# Fitting a nanobody to the helical face of a PABC domain

A protein surface that mixes greasy and charged groups poses a chemical problem: a binder must cover the nonpolar parts without stranding polar atoms away from water. The target here, a PABC domain-containing protein from Amycolatopsis, presents such a surface to a 116-residue nanobody.

Target sequence: MRGFGGVDRPGAAVGVSSPQDEMPADLTPEQRKVWLGEALLPRVQRYQPVLAAQVSGRLLKLSADEILALLADEPSLERKIAEATAELARKHHHD

Starting nanobody: EVQLVESGGGLVQPGRSLTLSCAASGFALSDYTNGWYRQAPGKQRELVAAIVADATIYADSVKGRFTISRDNAKNSIYLQMNSLRPEDTALYYCAAFVFRRRLEYWGQGTQVTVSS

In silico complex, binder last:
């Protein structure tokens, strides 16, 4: 393999999603969830930087269509993030 | 320096198990989506398993047989492969993604061959 670096190393892999574009149409359902999780994480980080991975993981339990709707509607996404954050806080207190 | 190093590949009989390891250096795996991909000769590289935002995702062909895990203390991910079949024969790659930067970091690959 070509070496690692902080920029564009090694060469690009085929089949991995592009973060600036719409979700590719030819992904398997599993690849779609991976793509959606990558899209969700930076959006969730803006509202919940500490628990972003856990919140995003909970949101990934929704269907792909539901997640796409959240990505298209910031107020709905913010509400779901708050809901998931509250659920996680309750689990920490009871655990 | 950023580096991903796979290990654990080999020749095994059908029905046996194998554990692949991938150690990362120069960055924390927990800051990225992590995954295992595989490529059989003449085929496109395909996703096998991934950890994305604390969720695990599997290709249908490996569900129930393969398990991905991450050990943050060792900055490593693993692929436990049970009930191996000849169609699992491939070069297996560890990968980490920086979604917004369109960066993909890949290991060198470790060969898994399942043959009787």
């Amino acid at each position: 393999m070509r070496g690692f670096g902080g920029v564009d190393r090694p060469g690009a892999a085929v089949g991995v999603s592009s973060p600036q574009d719409e979700m590719p149409a030819d992904l398997t359902p599993e690849q779609r969830k991976v793509w959606l999780g990558e899209a969700l994480l930076p959006r969730v980080q803006r509202y919940q930087p500490v628990l972003a991975a856990q919140v995003s993981g909970r949101l990934l339990k929704l269907s792909a269509d539901e997640i796409l709707a959240l990505l298209a509607d910031e107020p709905s996404l913010e509400r779901k993030i708050a809901e998931a954050t509250a659920e996680l806080a309750r689990k920490h207190h009871h655990d | 320096e950023v580096q991903l190093v796979e290990s654990g590949g080999g020749l095994v009989q059908p029905g046996r198990s194998l554990t692949l390891s991938c150690a990362a250096s120069g960055f924390a795996l927990s800051d990225y989506t992590n995954g295992w991909y595989r490529q059989a000769p003449g085929k496109q590289r395909e996703l096998v398993a991934a950890i994305v935002a604390d969720a695990t995702i599997y290709a249908d062909s490996v569900k129930g047989r393969f398990t991905i895990s991450r050990d943050n203390a060792k900055n490593s991910i693993y692929l436990q492969m049970n009930s191996l079949r000849p169609e699992d024969t491939a070069l297996y790659y560890c990968a980490a993604f920086v979604f917004r930067r369109r960066l993909e970091y890949w290991g060198q690959g470790t060969q898994v061959t399942v043959s009787s």

Residues are numbered sequentially along each chain, not by an antibody scheme. Initially, the nanobody's CDR2 loop lies against target helices that include V34, G37, G57 and L60, while CDR3 reaches target W35 and Q20. Nothing here is measured at the bench; all structures and effects on binding are a model's predictions. Each trial adds a mutation to the best design so far and is judged against that design.

## Trial 1: A53V

Binder A53, in CDR2, rests on target S56 and shares a backbone hydrogen bond with target G57. Valine here is computed to be unfavorable. The variant cannot be placed reliably on the target, perhaps because a branched side chain keeps the backbones apart. Alanine stays.

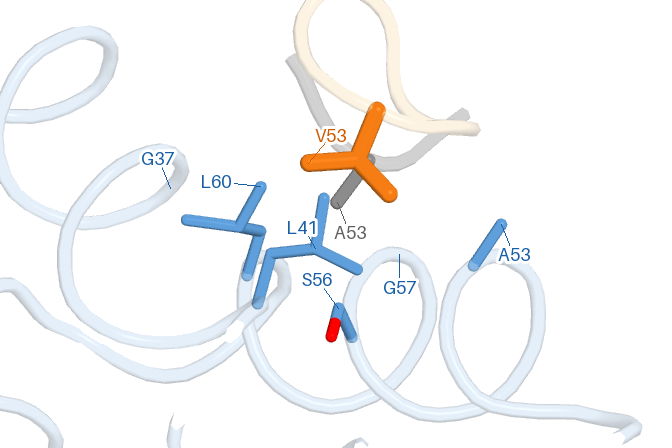
Close-up of A53V, with the old side chain in gray, the new one in orange, and target residues including L41, S56 and G57 in blue. Dashes in these pictures mark polar contacts in a single prediction; the discussion ignores those that don't recur across predictions.

## Trial 2: L103N

Binder L103, in CDR3, has no lasting contact with the target. Asparagine scores level with it and is not kept. The nanobody shifts, but N103 finds no steady partner either, suggesting that this side chain contributes little.

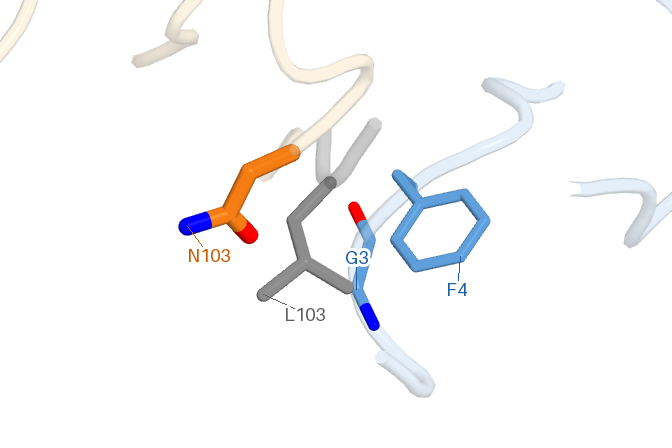
L103N with target G3 and F4, the old binder superimposed on the new pose.

## Trial 3: A53M

Methionine, long and flexible, replaces the binder alanine beside target S56 and G57. The calculation disfavors it, so it is dropped. As with valine, no dependable pose emerges, which points to size and not just branching as the obstacle.

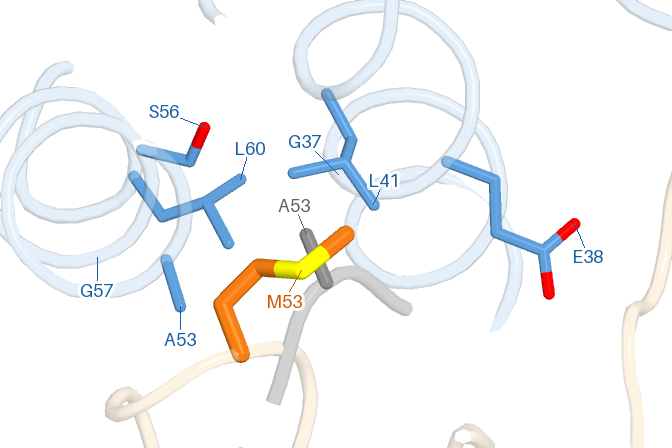
A53M among target residues including E38, L41, S56 and G57.

## Trial 4: F99L

Binder F99, in CDR3, lies against target W35. Leucine scores above phenylalanine and is carried forward. In an altered pose, L99 contacts target R9, L27, Q31, V34 and W35, and its backbone hydrogen-bonds to target E38. Binder R100 also meets target Q20. The smaller hydrophobic side chain probably lets the loop settle closer to the helix.

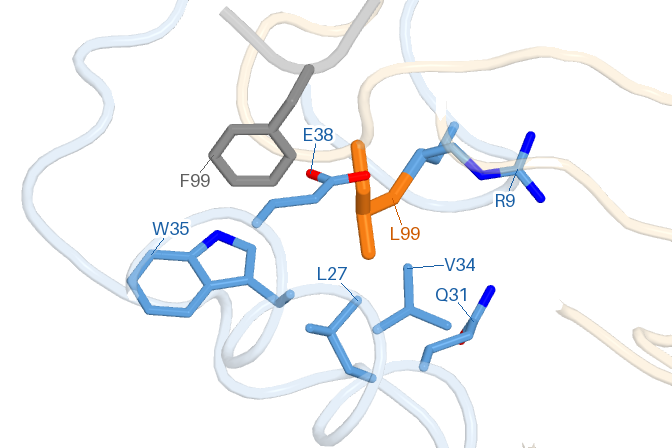
F99L with target residues including Q31, V34, W35 and E38, the old binder overlaid on the new pose.

## Trial 5: A59I

Binder A59, in CDR2, only grazes target E30. With isoleucine the modelled interface improves, making A59I+F99L the best design so far. I59 now sits against E30, although the pose moves and binder R100 leaves target Q20. Glutamate has a nonpolar stem beneath its charged tip, which the larger side chain may cover.

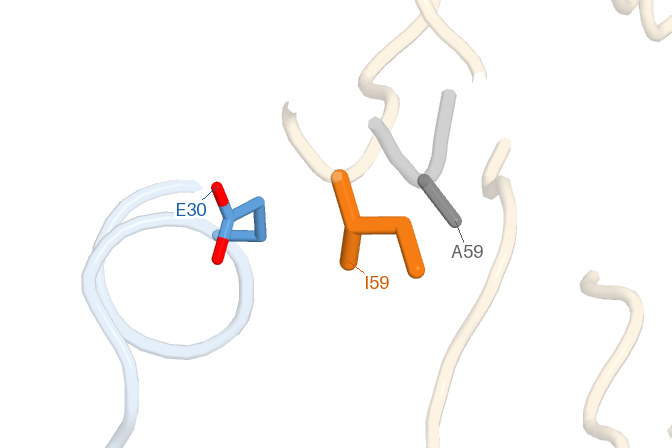
A59I beside target E30.

## Trial 6: L99R

Binder L99 now touches target Q31, V34 and W35, with its backbone bonded to E38. Arginine scores far below it and is rejected. In the shifted complex R99 merely brushes target E38, and binder R100 loses its own backbone bond to that residue. A charged group seems ill suited to this largely nonpolar patch, even with a glutamate nearby.

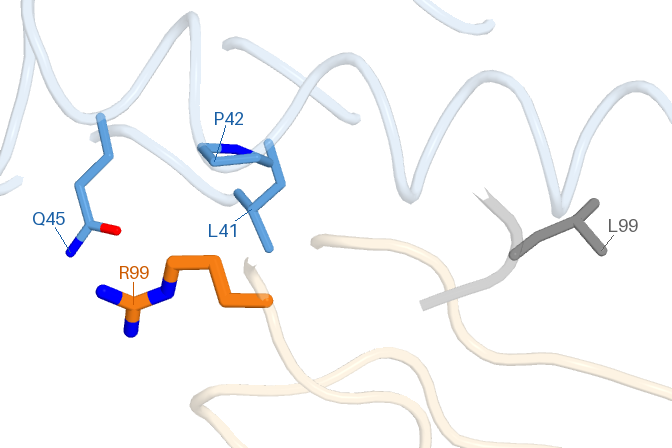
L99R with target L41, P42 and Q45, the old binder superimposed on the new pose.

## Trial 7: I57L

Binder I57, in CDR2, spans target E30, K33 and V34. Its isomer leucine is inferior by the score, so isoleucine remains. L57 keeps only K33, and a new contact between binder V52 and target V34 does not compensate. Branching near the backbone probably helps isoleucine fit across adjacent helical turns.

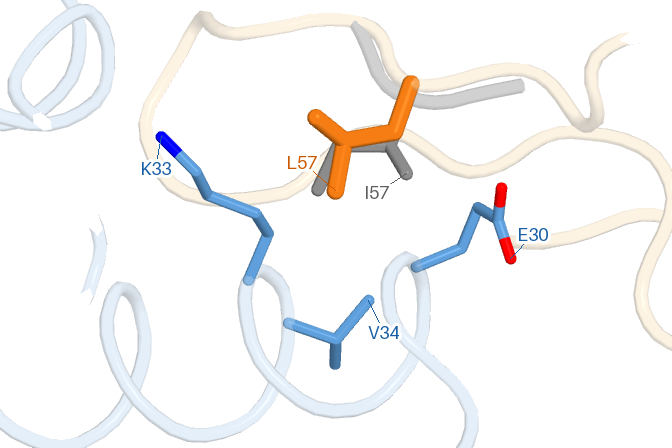
I57L with target E30, K33 and V34.

## Trial 8: R100P

Binder R100, in CDR3, lies on target W35, E38 and A39, and its backbone hydrogen-bonds to E38. Proline is strongly disfavored by the calculation and is discarded. There is no trustworthy pose to inspect, but proline lacks a backbone NH and restricts loop shape, either of which could break that bond.

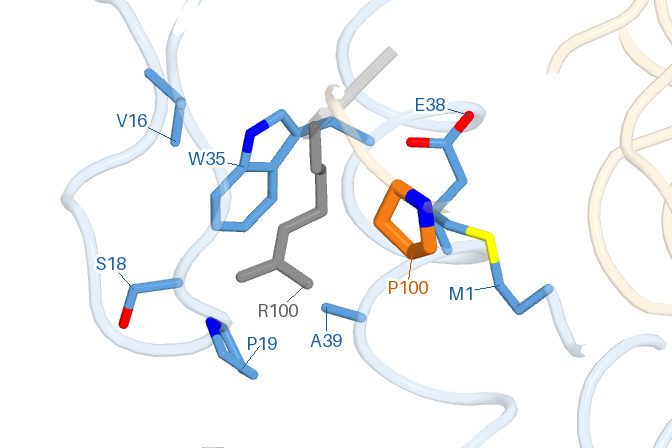
R100P overlaid on the earlier design's pose, with target residues including W35, E38 and A39.

## Trial 9: Y32R

Binder Y32, in CDR1, makes glancing contact with target F4. Arginine is computed to be about neutral and is not adopted. R32 has no stable partner, while a change of pose brings binder V52 onto target V34. The tyrosine's contact appears dispensable.

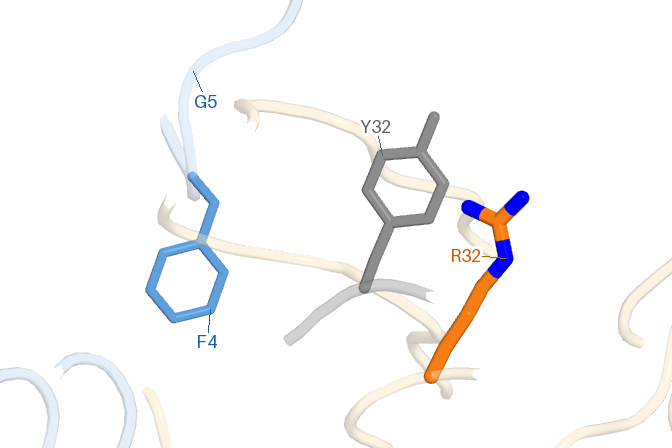
Y32R with target F4 and G5.

## Trial 10: R100H

Histidine replaces the binder arginine lying on target W35, E38 and A39. The two score about alike, and arginine stays. H100 preserves that packing and the backbone bond, adding hydrogen bonds to W35 and E38, while binder A55 gains target G57. The added bonds may only repay the cost of displacing water.

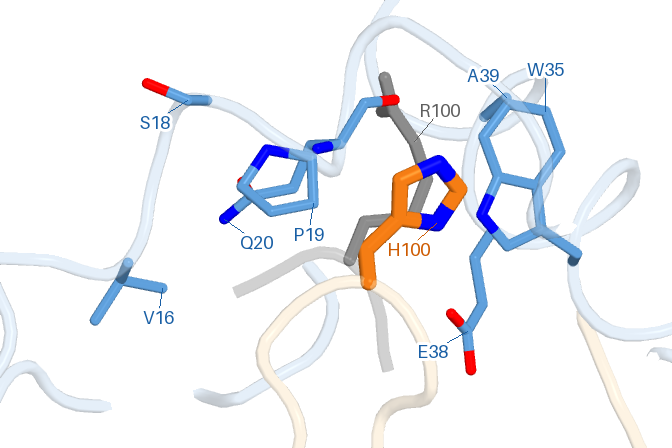
R100H with target residues including Q20, W35, E38 and A39.

## Trial 11: V98S

Binder V98, in CDR3, scarcely reaches target E38. Serine is favored by the calculation, and the best design so far becomes A59I+V98S+F99L. S98 hydrogen-bonds to E38, and the adjusted pose puts binder T33 against target V34. A small hydroxyl group is probably a better neighbor for the carboxylate than valine's methyl groups.

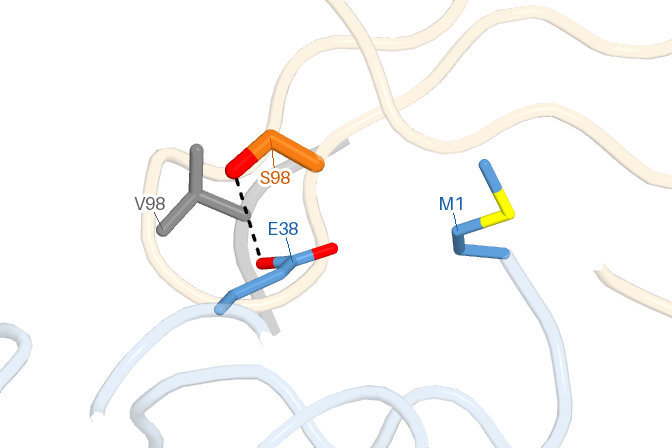
V98S with target M1 and E38.

## Trial 12: L99F

This mutation restores the original phenylalanine where binder L99 meets target Q31, V34 and W35. The modelled interface deteriorates, so leucine is retained. F99 touches V34, W35 and E38 and keeps the backbone bond, but misses Q31. As the pose changes, binder R100 loses two links it has by now acquired: a hydrogen bond to the backbone of target Q20 and a salt bridge with target D21. The ring's bulk may displace the loop.

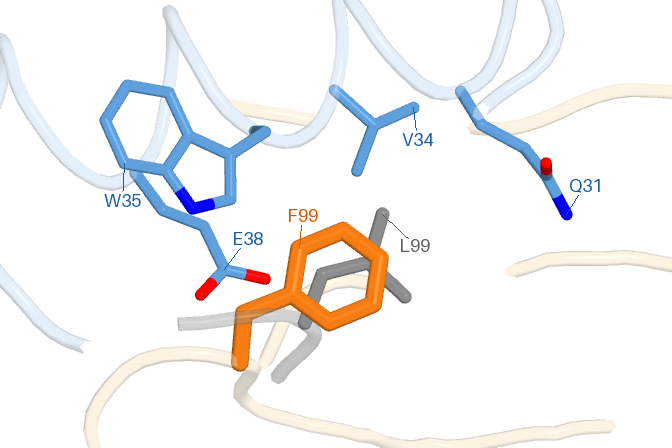
L99F with target Q31, V34, W35 and E38, the old binder overlaid on the new pose.

## Trial 13: D54Y

Binder D54, in CDR2, leans on target A53 and Q54. Tyrosine scores below aspartate and is dropped. The nanobody moves, and Y54 retains only target A53. The large ring may fit poorly in a turn that runs so close to the helix.

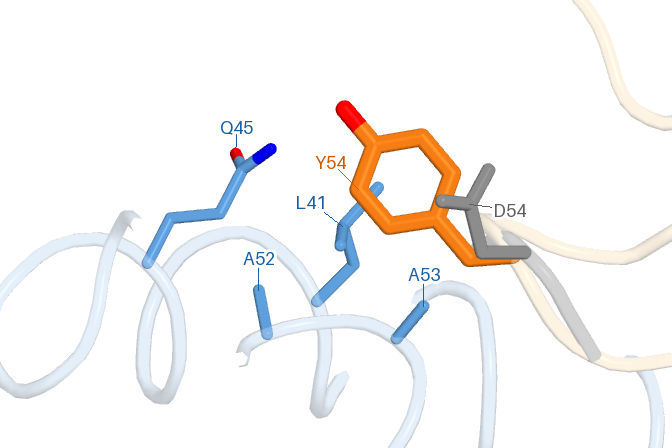
D54Y with target L41, Q45, A52 and A53, the old binder superimposed on the new pose.

## Trial 14: R100Y

Binder R100 engages target Q20 and D21 as well as W35, E38 and A39. Tyrosine leaves the score essentially unchanged and is not kept. Y100 holds the helix contacts and the backbone bond to E38, trading Q20 and D21 for a hydrogen bond to the backbone of target V16. In the new pose binder T33 leaves target V34, and binder D54 leaves target Q54. What arginine, histidine and tyrosine share, helix packing and the backbone bond, seems more important than the salt bridge.

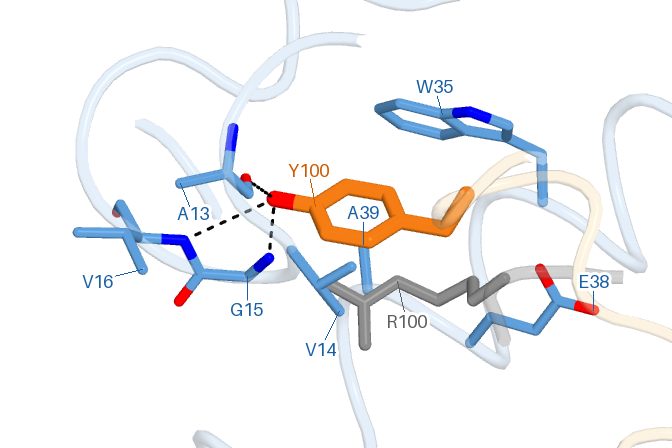
R100Y with target residues including V16, W35, E38 and A39.

## Trial 15: A55W

Binder A55, in CDR2, touches target L60. Tryptophan is computed to be unfavorable, and alanine remains. W55 covers target G57, L60 and K61, but the pose changes, separating binder A53 from target S56 and binder D54 from target Q54. The ring apparently gains its contacts at its neighbors' expense.

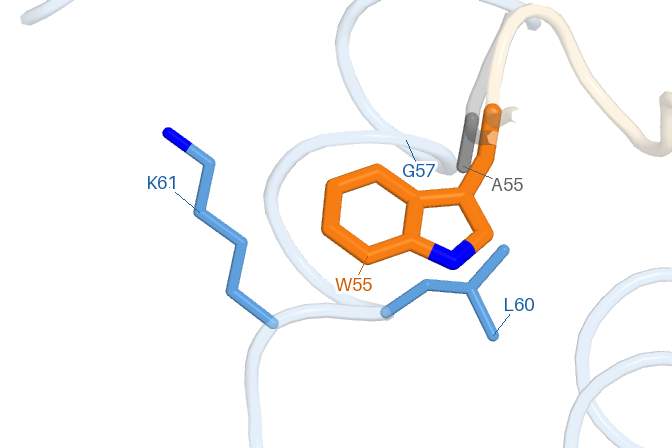
A55W with target G57, L60 and K61.

## Trial 16: L99E

Glutamate replaces the binder leucine seated on target Q31, V34 and W35. The variant is far inferior by the score and is rejected. In a shifted pose, E99 contacts only target E38. Binder S98 loses its bond to E38, and binder R100 loses its bond to target Q20 and its packing on W35. Both charges tried here fare badly, implying a need for nonpolar character, and repulsion from E38 may add to the cost.

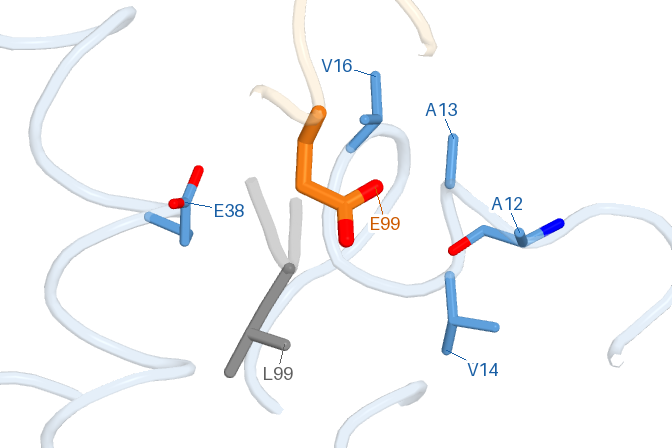
L99E with target residues including V14, V16 and E38, the old binder overlaid on the new pose.

## Trial 17: A53S

Binder A53 now touches target L41 and S56 and retains its backbone bond with target G57. Serine scores on a par with it, so alanine stays. With the nanobody repositioned, S53 rests on target A53 and S56, and the G57 bond is no longer seen. Tolerance of serine, but not valine or methionine, suggests that smallness matters most.

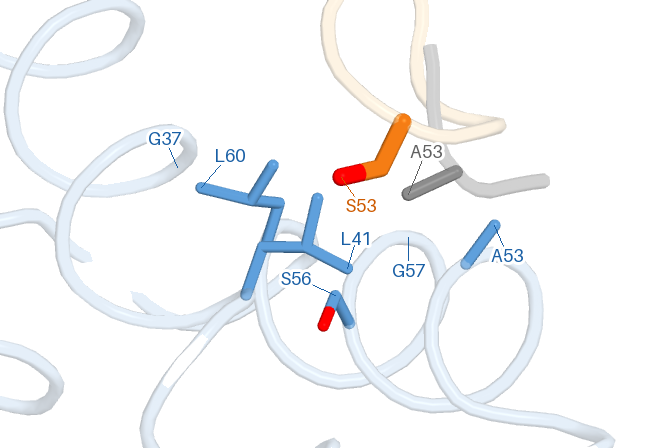
A53S with target residues including L41, A53, S56 and G57.

## Trial 18: S98I

Binder S98 hydrogen-bonds to target E38. The calculation disfavors isoleucine in its place, and serine is retained. I98 only skims E38, and the altered pose parts binder T33 from target V34. This echoes the original valine and supports a role for the hydroxyl group, although size may also contribute.

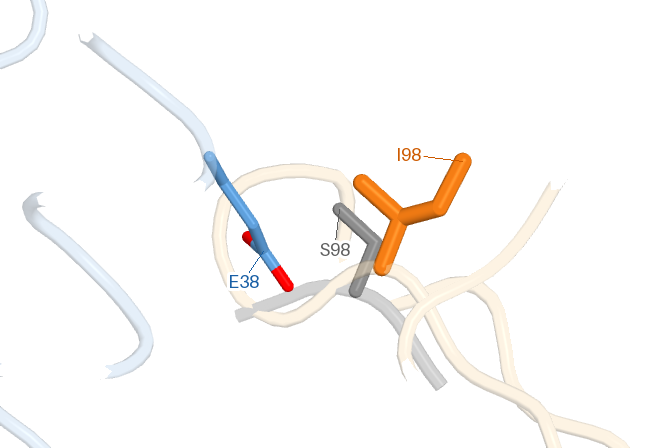
S98I beside target E38.

## The resulting design and what the target wants

The best design overall is A59I+V98S+F99L. It scores far above the starting nanobody, and its interface is predicted with moderate confidence.

Final sequence: EVQLVESGGGLVQPGRSLTLSCAASGFALSDYTNGWYRQAPGKQRELVAAIVADATIYIDSVKGRFTISRDNAKNSIYLQMNSLRPEDTALYYCAAFSLRRRLEYWGQGTQVTVSS

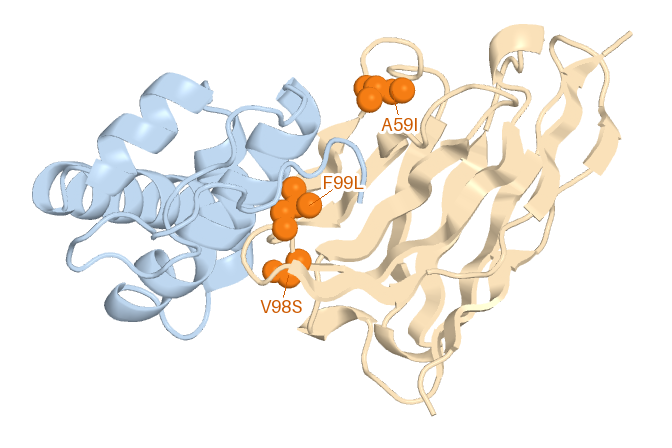
The whole final complex, with the target in pale blue, the binder in pale orange, and side chains that differ from the start as orange spheres.

The predictions favor a CDR3 organized around target E38, which accepts hydrogen bonds from binder S98 and the backbones of L99 and R100, joined by T33 from CDR1. Binder position 98 does best with a small hydrogen-bond donor, and 99 with leucine against target Q31, V34 and W35. Position 100 accepts arginine, histidine or tyrosine, all of which keep the helix packing and backbone bond.

In CDR2, the predictions favor a small residue at binder position 53, aspartate and alanine over large rings at 54 and 55, and isoleucine at both 57 and 59, beside target E30. They argue most strongly against a charge at binder position 99 or proline at 100, and also against phenylalanine at 99, branched nonpolar residues at 98, leucine at 57 and added bulk from 53 to 55.